The starting design is a 112-residue nanobody modelled against the flagellar protein FliT from Clostridium. It lies across a mostly helical surface, which it meets with all three CDRs and part of its framework.

Target sequence: MIKEYLLKYKGLTEAIIVNIKNDLDAETLMQKRGEILVKLLEDTSFNKQEIKNTYIRLSLESLDKILKEEINNARERNKEAIKEMKLRKNANSAYVKNINSINIFNKKI

Starting nanobody: EVQLVESGGGLVQAGGSLRLSCVASGITFSDDNMAWYRQPPGNERDWVATIKLPYSSYADSVKGRFTVSRDNAKNTLYLQMNSLEPEDTATYYCWDIERDIWGQGTLVTVSS

A model of the two together, with the target as the first chain:
């Protein structure tokens, strides 16, 4: 089921990119994507080499890099709005958690 | 029961066009991110396009030739495929990403 999980990861990442590029909410999509990473890392029945091979075969490293760039671009676009939205919590936290989850996943595979 | 059903596939000459449909039943997907994937014969399923109205994104190999759209009144997702090439031969699948529901696929064959 590694292939199925990583195909979902790819699709979630593509959807997150669409939403972030257009200043739409992506929190639920990021949570679902993070759940896939947790499943792949914590379930010892999954072959780590097969995870790595499939990750490479689906070009997920380059896709994750694109997402990191788009999150940064969104932060730059929203600097003034973030300063003025003192009541809005957790939106930046969700993006930061997602970047950190990608980094942890890449270190472990 | 929630189902996605693709249709509109078939045999087409290179340079031709096809319009694929994906009809949802048992659910309304007006706000969901939806995607098209394709699986070439003997190869893995790969991403084609994603839509979250009014925004869309495309794989580099189909940019400028394919257009994803949706008609929420008909609960239908579309893929307009123009300037088709033999490399576009594949089974095409729609996917409701947020509900994690796939269609059964529709075969597109592009002949030279």
């Amino acid at each position: 089921m590694i292939k199925e999980y990583l195909l979902k990861y790819k699709g979630l990442t593509e959807a997150i990119i669409v939403n972030i590029k257009n200043d739409l909410d992506a929190e639920t999509l990021m949570q679902k994507r993070g759940e896939i990473l947790v499943k792949l890392l914590e379930d010892t029945s999954f072959n780590k080499q097969e995870i790595k091979n499939t990750y490479i075969r689906l070009s997920l490293e380059s896709l994750d890099k694109i997402l990191k760039e788009e999150i940064n671009n969104a932060r730059e676009r929203n600097k003034e709005a973030i300063k003025e939205m003192k009541l809005r919590k957790n939106a930046n936290s969700a993006y930061v958690k997602n970047i950190n989850s990608i980094n942890i996943f890449n270190k472990k595979i | 029961e929630v189902q996605l059903v693709e249709s509109g596939g078939g045999l087409v000459q290179a340079g031709g066009s096809l319009r694929l449909s994906c009809v949802a039943s048992g659910i309304t997907f007006s706000d969901d991110n939806m995607a098209w994937y394709r699986q070439p014969p003997g190869n893995e399923r790969d991403w084609v396009a994603t839509i979250k109205l009014p925004y869309s994104s495309y794989a580099d190999s189909v940019k400028g030739r394919f257009t994803v759209s949706r008609d929420n009144a008909k609960n239908t997702l579309y893929l307009q495929m123009n300037s088709l090439e033999p490399e576009d031969t594949a089974t095409y699948y729609c996917w409701d990403i947020e509900r994690d529901i796939w269609g059964q696929g529709t075969l597109v064959t592009v002949s030279s």

Residues are numbered sequentially along each chain, not by an antibody scheme. All structures and binding outcomes here are computational estimates, and none has been measured.

In CDR1, N33 rests on target A15 and hydrogen-bonds to target N19. In CDR2, T50 meets target A15 and V18, while K52 and Y55 gather around target L24. The CDR3 residues W95, I97, E98 and D100 cover target K8, G11, L12, L29 and K32. From the framework, Y37 hydrogen-bonds to the backbone of target G11, W47 lies against target E14, and E44 and D46 form salt bridges with target R57 and K10, respectively. Each design is built on the best one so far, called the template.

When K52L is introduced into CDR2, predicted binding declines sharply. The lysine lies against L24, in a loop of the target, whereas the variant cannot be placed with confidence. Leucine might seem a natural partner for another leucine, but the reach or polar tip of lysine may matter here.

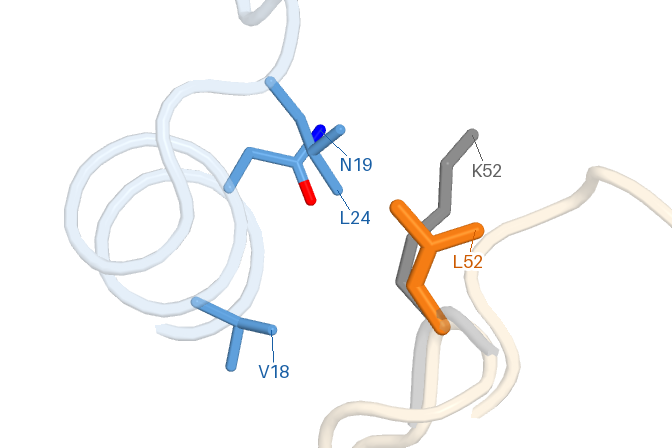
K52L beside target V18, N19 and L24, with the old side chain in gray, the new one in orange and target residues in blue. Throughout, dashed lines are the polar contacts of just the one model drawn; the text follows the consensus of the predictions, so the two can differ.

The W95S variant's affinity is estimated to be lower than the template's. This CDR3 tryptophan covers target K8 and G11, while serine makes no lasting contact. Glycine leaves an open patch on a helix, which a broad ring can probably fill and a small side chain cannot.

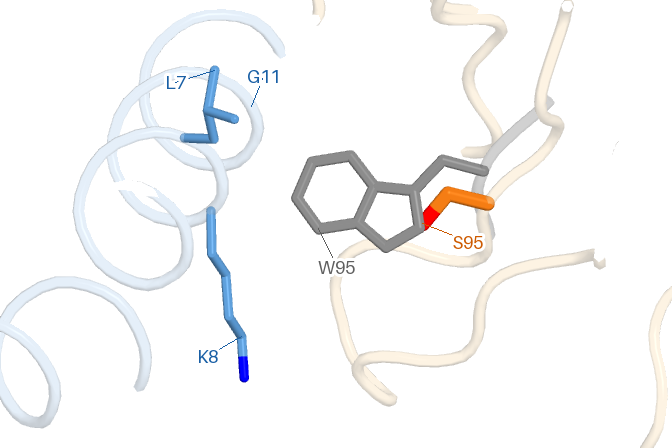
W95S near target L7, K8 and G11.

With the template as the baseline, N33Q lowers predicted affinity. Glutamine keeps the contact with target A15 and the hydrogen bond to target N19. Elsewhere, binder Y37 gains a hydrogen bond to target E14 and binder I97 leaves target L12, suggesting that the extra methylene disturbs the wider fit.

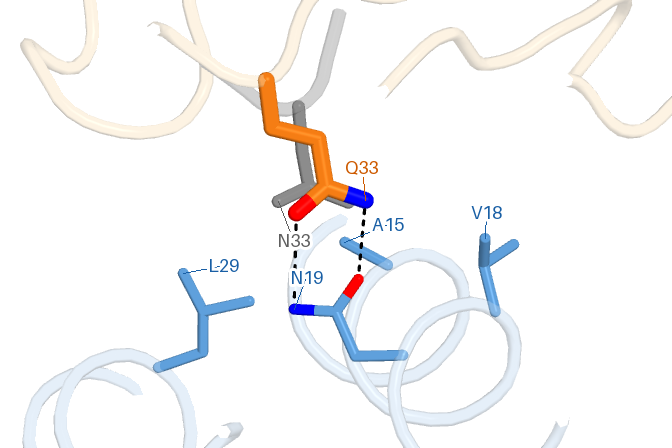
N33Q with target A15, V18, N19 and L29.

The variant combining F29D, N33F and K52I is expected to bind far worse. Binder position 29 has no steady contact in either form. The pose shifts: F33 meets target T28 instead of A15 and N19, and I52 meets target L29 instead of L24. Binder E44 trades target R57 for K3, and binder W47 gains target A15 and V18, but binder T50 and Y55 lose target A15 and N22. No single change can be assigned the loss.

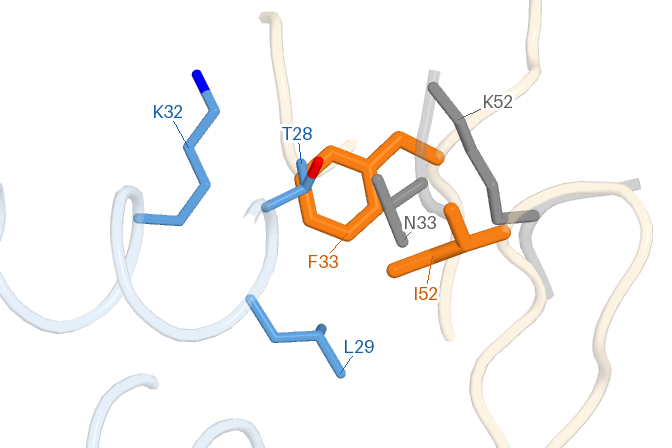
N33F and K52I near target T28, L29 and K32, with the old binder laid onto the new pose.

With N33M, modelled binding weakens greatly, and no reliable pose emerges. Methionine is longer than asparagine and lacks the amide that bonds to target N19, so both size and chemistry may count against it.

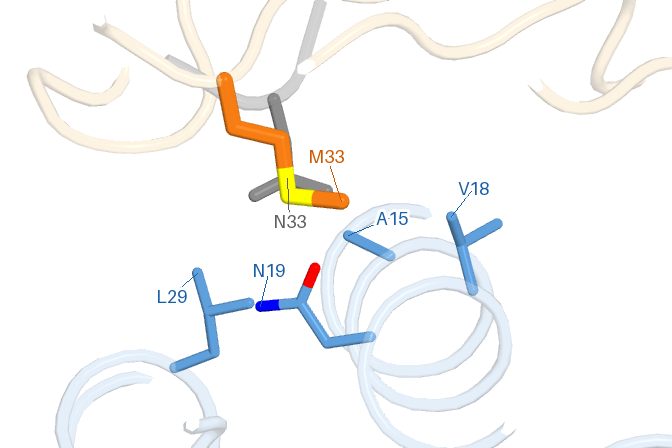
N33M with target A15, V18, N19 and L29.

When Y55L is introduced into CDR2, predicted binding falls steeply. Tyrosine rests against target N22 and L24, and with leucine the binder's placement becomes uncertain. A flat ring bearing a hydroxyl plausibly suits this partly polar patch better than a shorter aliphatic branch.

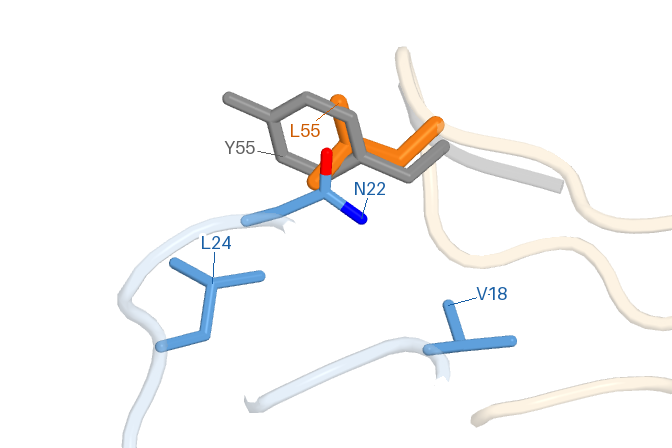
Y55L beside target V18, N22 and L24.

The K52H variant's affinity is estimated to be below the template's. Histidine retains the contact with target L24 and adds a hydrogen bond to target N19, while binder E44 gains a salt bridge to target K3. These contacts do not explain the decline.

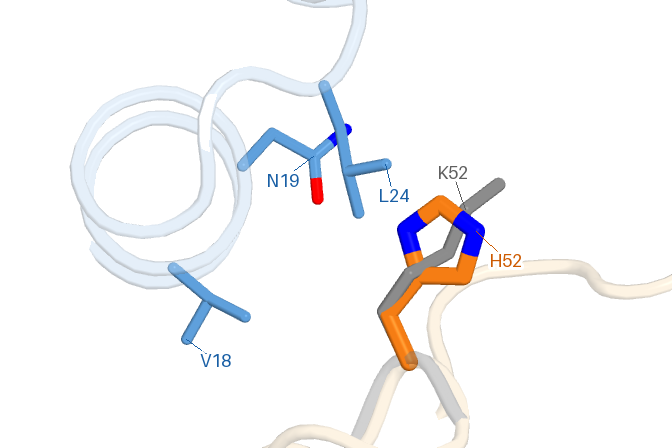
K52H beside target V18, N19 and L24.

Relative to the template, D100Q in CDR3 lowers computed affinity. Glutamine still touches target K8 but, being neutral, gives up the salt bridge, and binder T50 loses target A15. New contacts from binder E44, R45 and I97 to target K3, L7 and A15, respectively, apparently do not compensate.

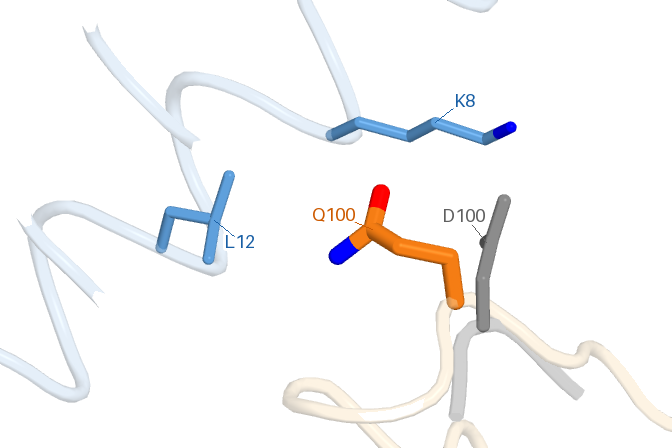
D100Q near target K8 and L12.

The N33K variant is predicted to bind much worse. A long, charged side chain replaces the compact amide at target A15 and N19, and the model settles on no dependable arrangement. There is probably too little room for lysine this close to the helix.

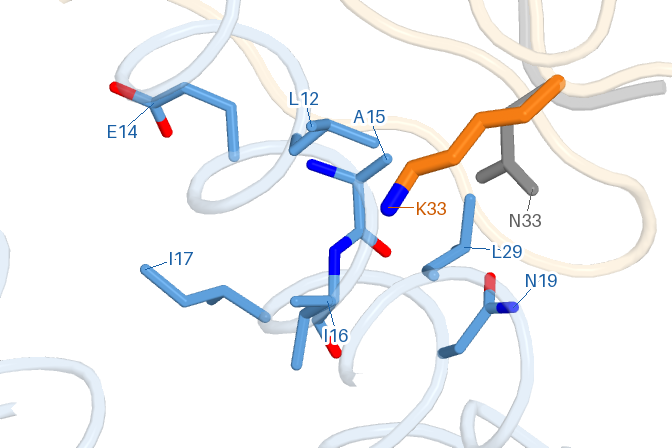
N33K near target A15, N19 and L29, with the variant laid onto the earlier design's pose.

With Y55T, S57D and D100E together, predicted binding weakens severely. In the template, Y55 contacts target N22 and L24, S57 grazes target V18, and D100 pairs with target K8; the variant's contacts cannot be assigned. Losing the ring could be enough, as Y55L suggests, but the three effects are not separated.

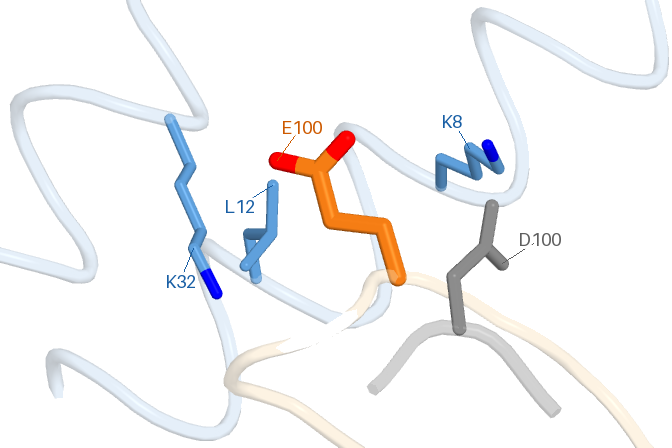
D100E near target K8, L12 and K32.

When D31M, N33T and L53K are introduced, computed binding drops sharply and the pose is unresolved. Of the original binder residues, only N33 steadily engages the target. Loss of its bond to target N19 is a plausible cause, though the other changes may contribute.

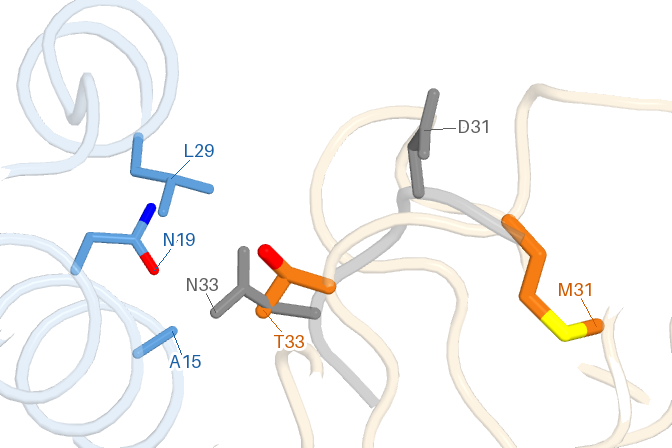
N33T and D31M with target A15, N19 and L29.

The affinity of a variant carrying K52L, W95H and I97G is estimated to be far below the template's. The replaced residues contact target L24, K8, G11 and L12, and their successors cannot be reliably located. K52L alone is already very unfavorable, so this design says little about the smaller CDR3 side chains.

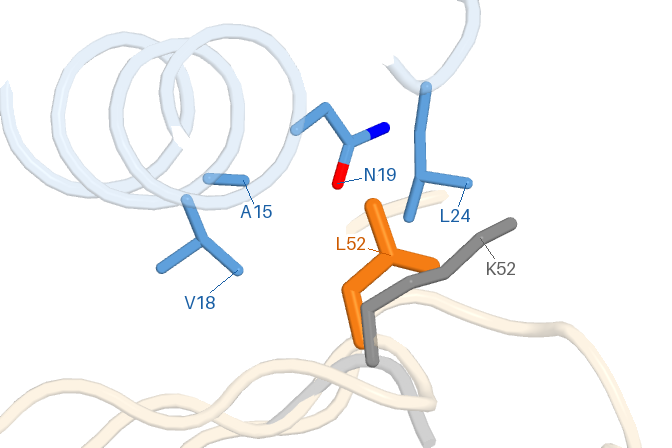
K52L near target A15, V18, N19 and L24, with the variant laid onto the earlier design's pose.

Against the template, E98P in CDR3 raises predicted affinity. The contact with target L29 disappears, but the hydrogen bond to target K32 survives, since it uses the binder's backbone. Framework W102 also comes to rest on target K8. Proline may favor a suitable loop shape by restricting the backbone. This design becomes the template.

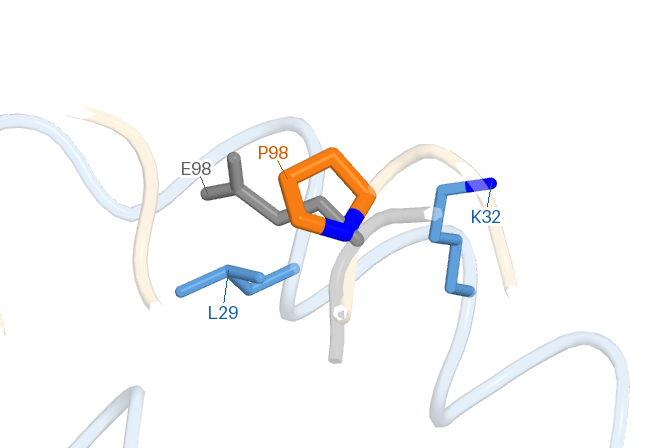
E98P beside target L29 and K32.

The variant with P54E, S57R and P98E is expected to bind better than the template. Where serine only brushes target E14 and V18, binder R57 forms a salt bridge with E14 and lies along target I17 and V18, despite the nearby positive charge of target K21. Binder K52 and L53 gain contacts with target N19 and L24, respectively. Position 54 makes no steady contact before or after, and the restored E98 keeps the backbone bond to target K32. Arginine offers the most direct explanation, although its effect is not isolated. This design becomes the template, carrying E54 and R57 forward and undoing E98P.

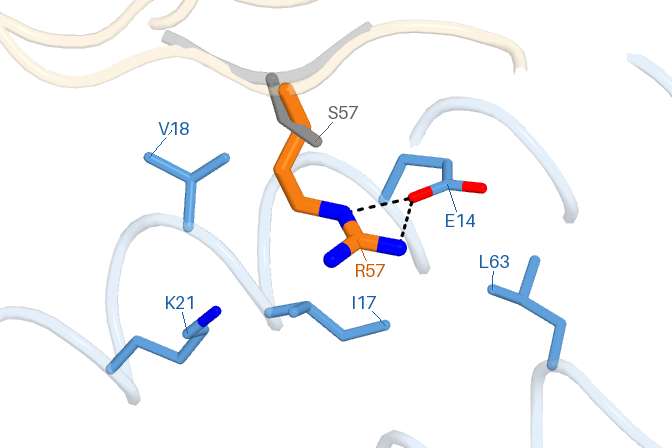
S57R among target E14, I17, V18, K21 and L63.

With K52Y, modelled binding weakens. Tyrosine touches target N19 and L24 just as lysine does, but binder W102 loses target K8. The local contacts offer no explanation, although the bulkier ring may subtly alter how the binder sits.

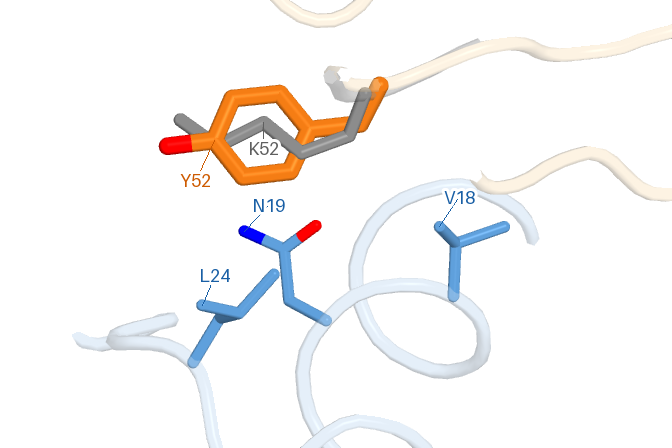
K52Y beside target V18, N19 and L24.

When E98D is introduced, predicted binding holds steady. The shorter acid keeps the backbone bond to target K32. Binder E44 gains packing against target R57, while binder N33 loses its hydrogen bond to target N19, so that bond alone may not explain the preference for asparagine. The template is retained.

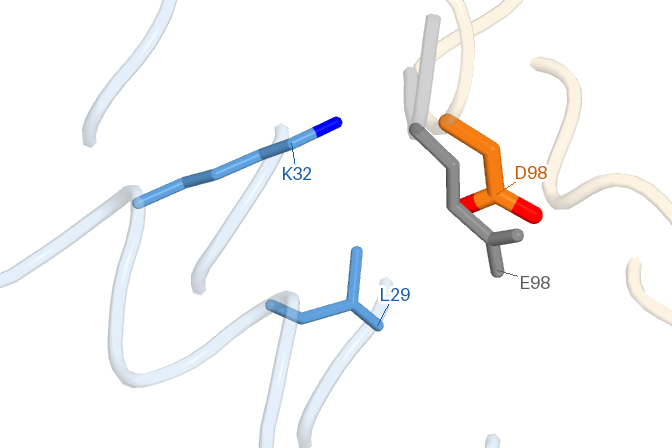
E98D beside target L29 and K32.

The D100Y variant's affinity is estimated to be much lower than the template's. Tyrosine lies against target K8 and L12 but cannot form aspartate's salt bridge to K8. The framework loosens too: Y37 loses a hydrogen bond to the backbone of target L7, and both D46 and W47 lose target K10. Added bulk may thus compound the loss of charge seen with D100Q.

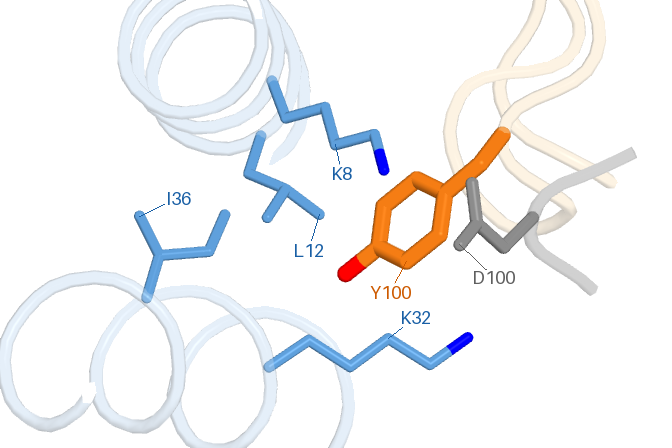
D100Y among target K8, L12, K32 and I36.

Compared with the template, the binder changes T28D, E98D and R99N keep computed affinity near baseline. Positions 28 in CDR1 and 99 in CDR3 have no persistent target contact in either form, and D98 preserves the backbone bond to target K32, which probably explains the tolerance. These changes are not carried forward.

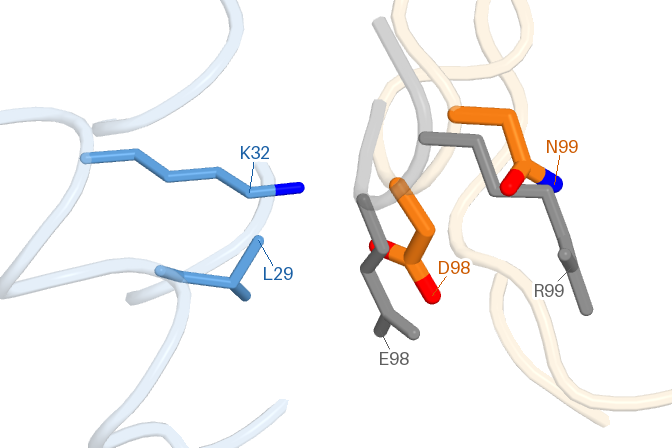
E98D and R99N near target L29 and K32.

The variant combining K52G, S56V and R57Y in CDR2 is predicted to bind far worse, and its placement is uncertain. Glycine removes the side chain that meets target N19 and L24, and tyrosine cannot reproduce arginine's salt bridge to target E14. Binder S56 only skims target V18, so the other two changes seem likelier causes, though none is tested alone.

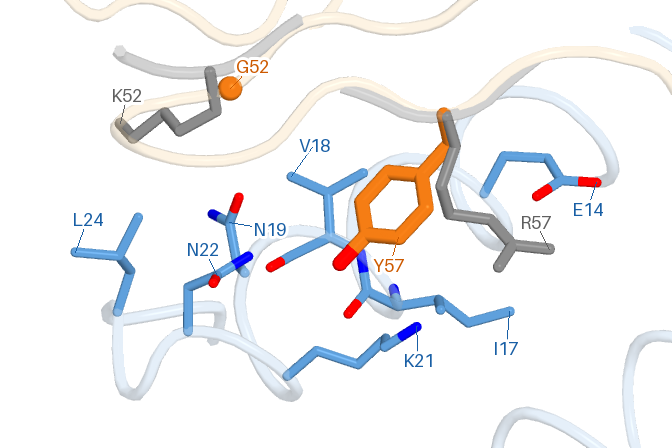
R57Y and K52G near target E14, I17, V18, N19 and L24, with the variant laid onto the earlier design's pose.

The best design overall differs from the start by P54E and S57R. Its interface is modelled with confidence, and it is predicted to bind far better than the starting nanobody.

Final nanobody: EVQLVESGGGLVQAGGSLRLSCVASGITFSDDNMAWYRQPPGNERDWVATIKLEYSRYADSVKGRFTVSRDNAKNTLYLQMNSLEPEDTATYYCWDIERDIWGQGTLVTVSS

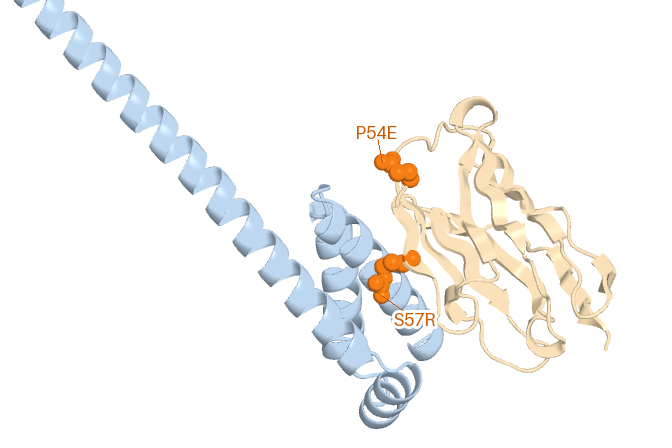
The whole final complex, with the target in pale blue, the binder in pale orange and the side chains changed by P54E and S57R as orange spheres.

The predictions favor a binder that matches the charges along this helical face while covering the small and nonpolar residues between them. Acidic side chains at binder positions 44, 46 and 100 meet the target's basic residues: E44 pairs with target K3 and R57, D46 with target K10, and D100 with target K8. Arginine at binder position 57, introduced alongside E54, reaches target E14 and lays its aliphatic stem over target I17 and V18.

The preferred binder side chains nearby are a compact asparagine at 33 against target A15 and N19, a long, flexible lysine at 52 and a tyrosine at 55 around target L24, and a broad tryptophan at 95 over target K8 and G11. Binder Y37, W47, T50, L53, I97 and W102 complete the modelled surface, although they, like E44 and D46, are never varied alone. Position 98 bonds through its backbone and accepts glutamate, aspartate or proline.

The predictions argue against longer side chains at binder position 33, leucine or a ring in place of K52, smaller residues at 55 or 95, and a neutral residue at 100, especially a bulky one. At these positions, extra hydrophobicity or an added contact does not by itself bring stronger predicted binding.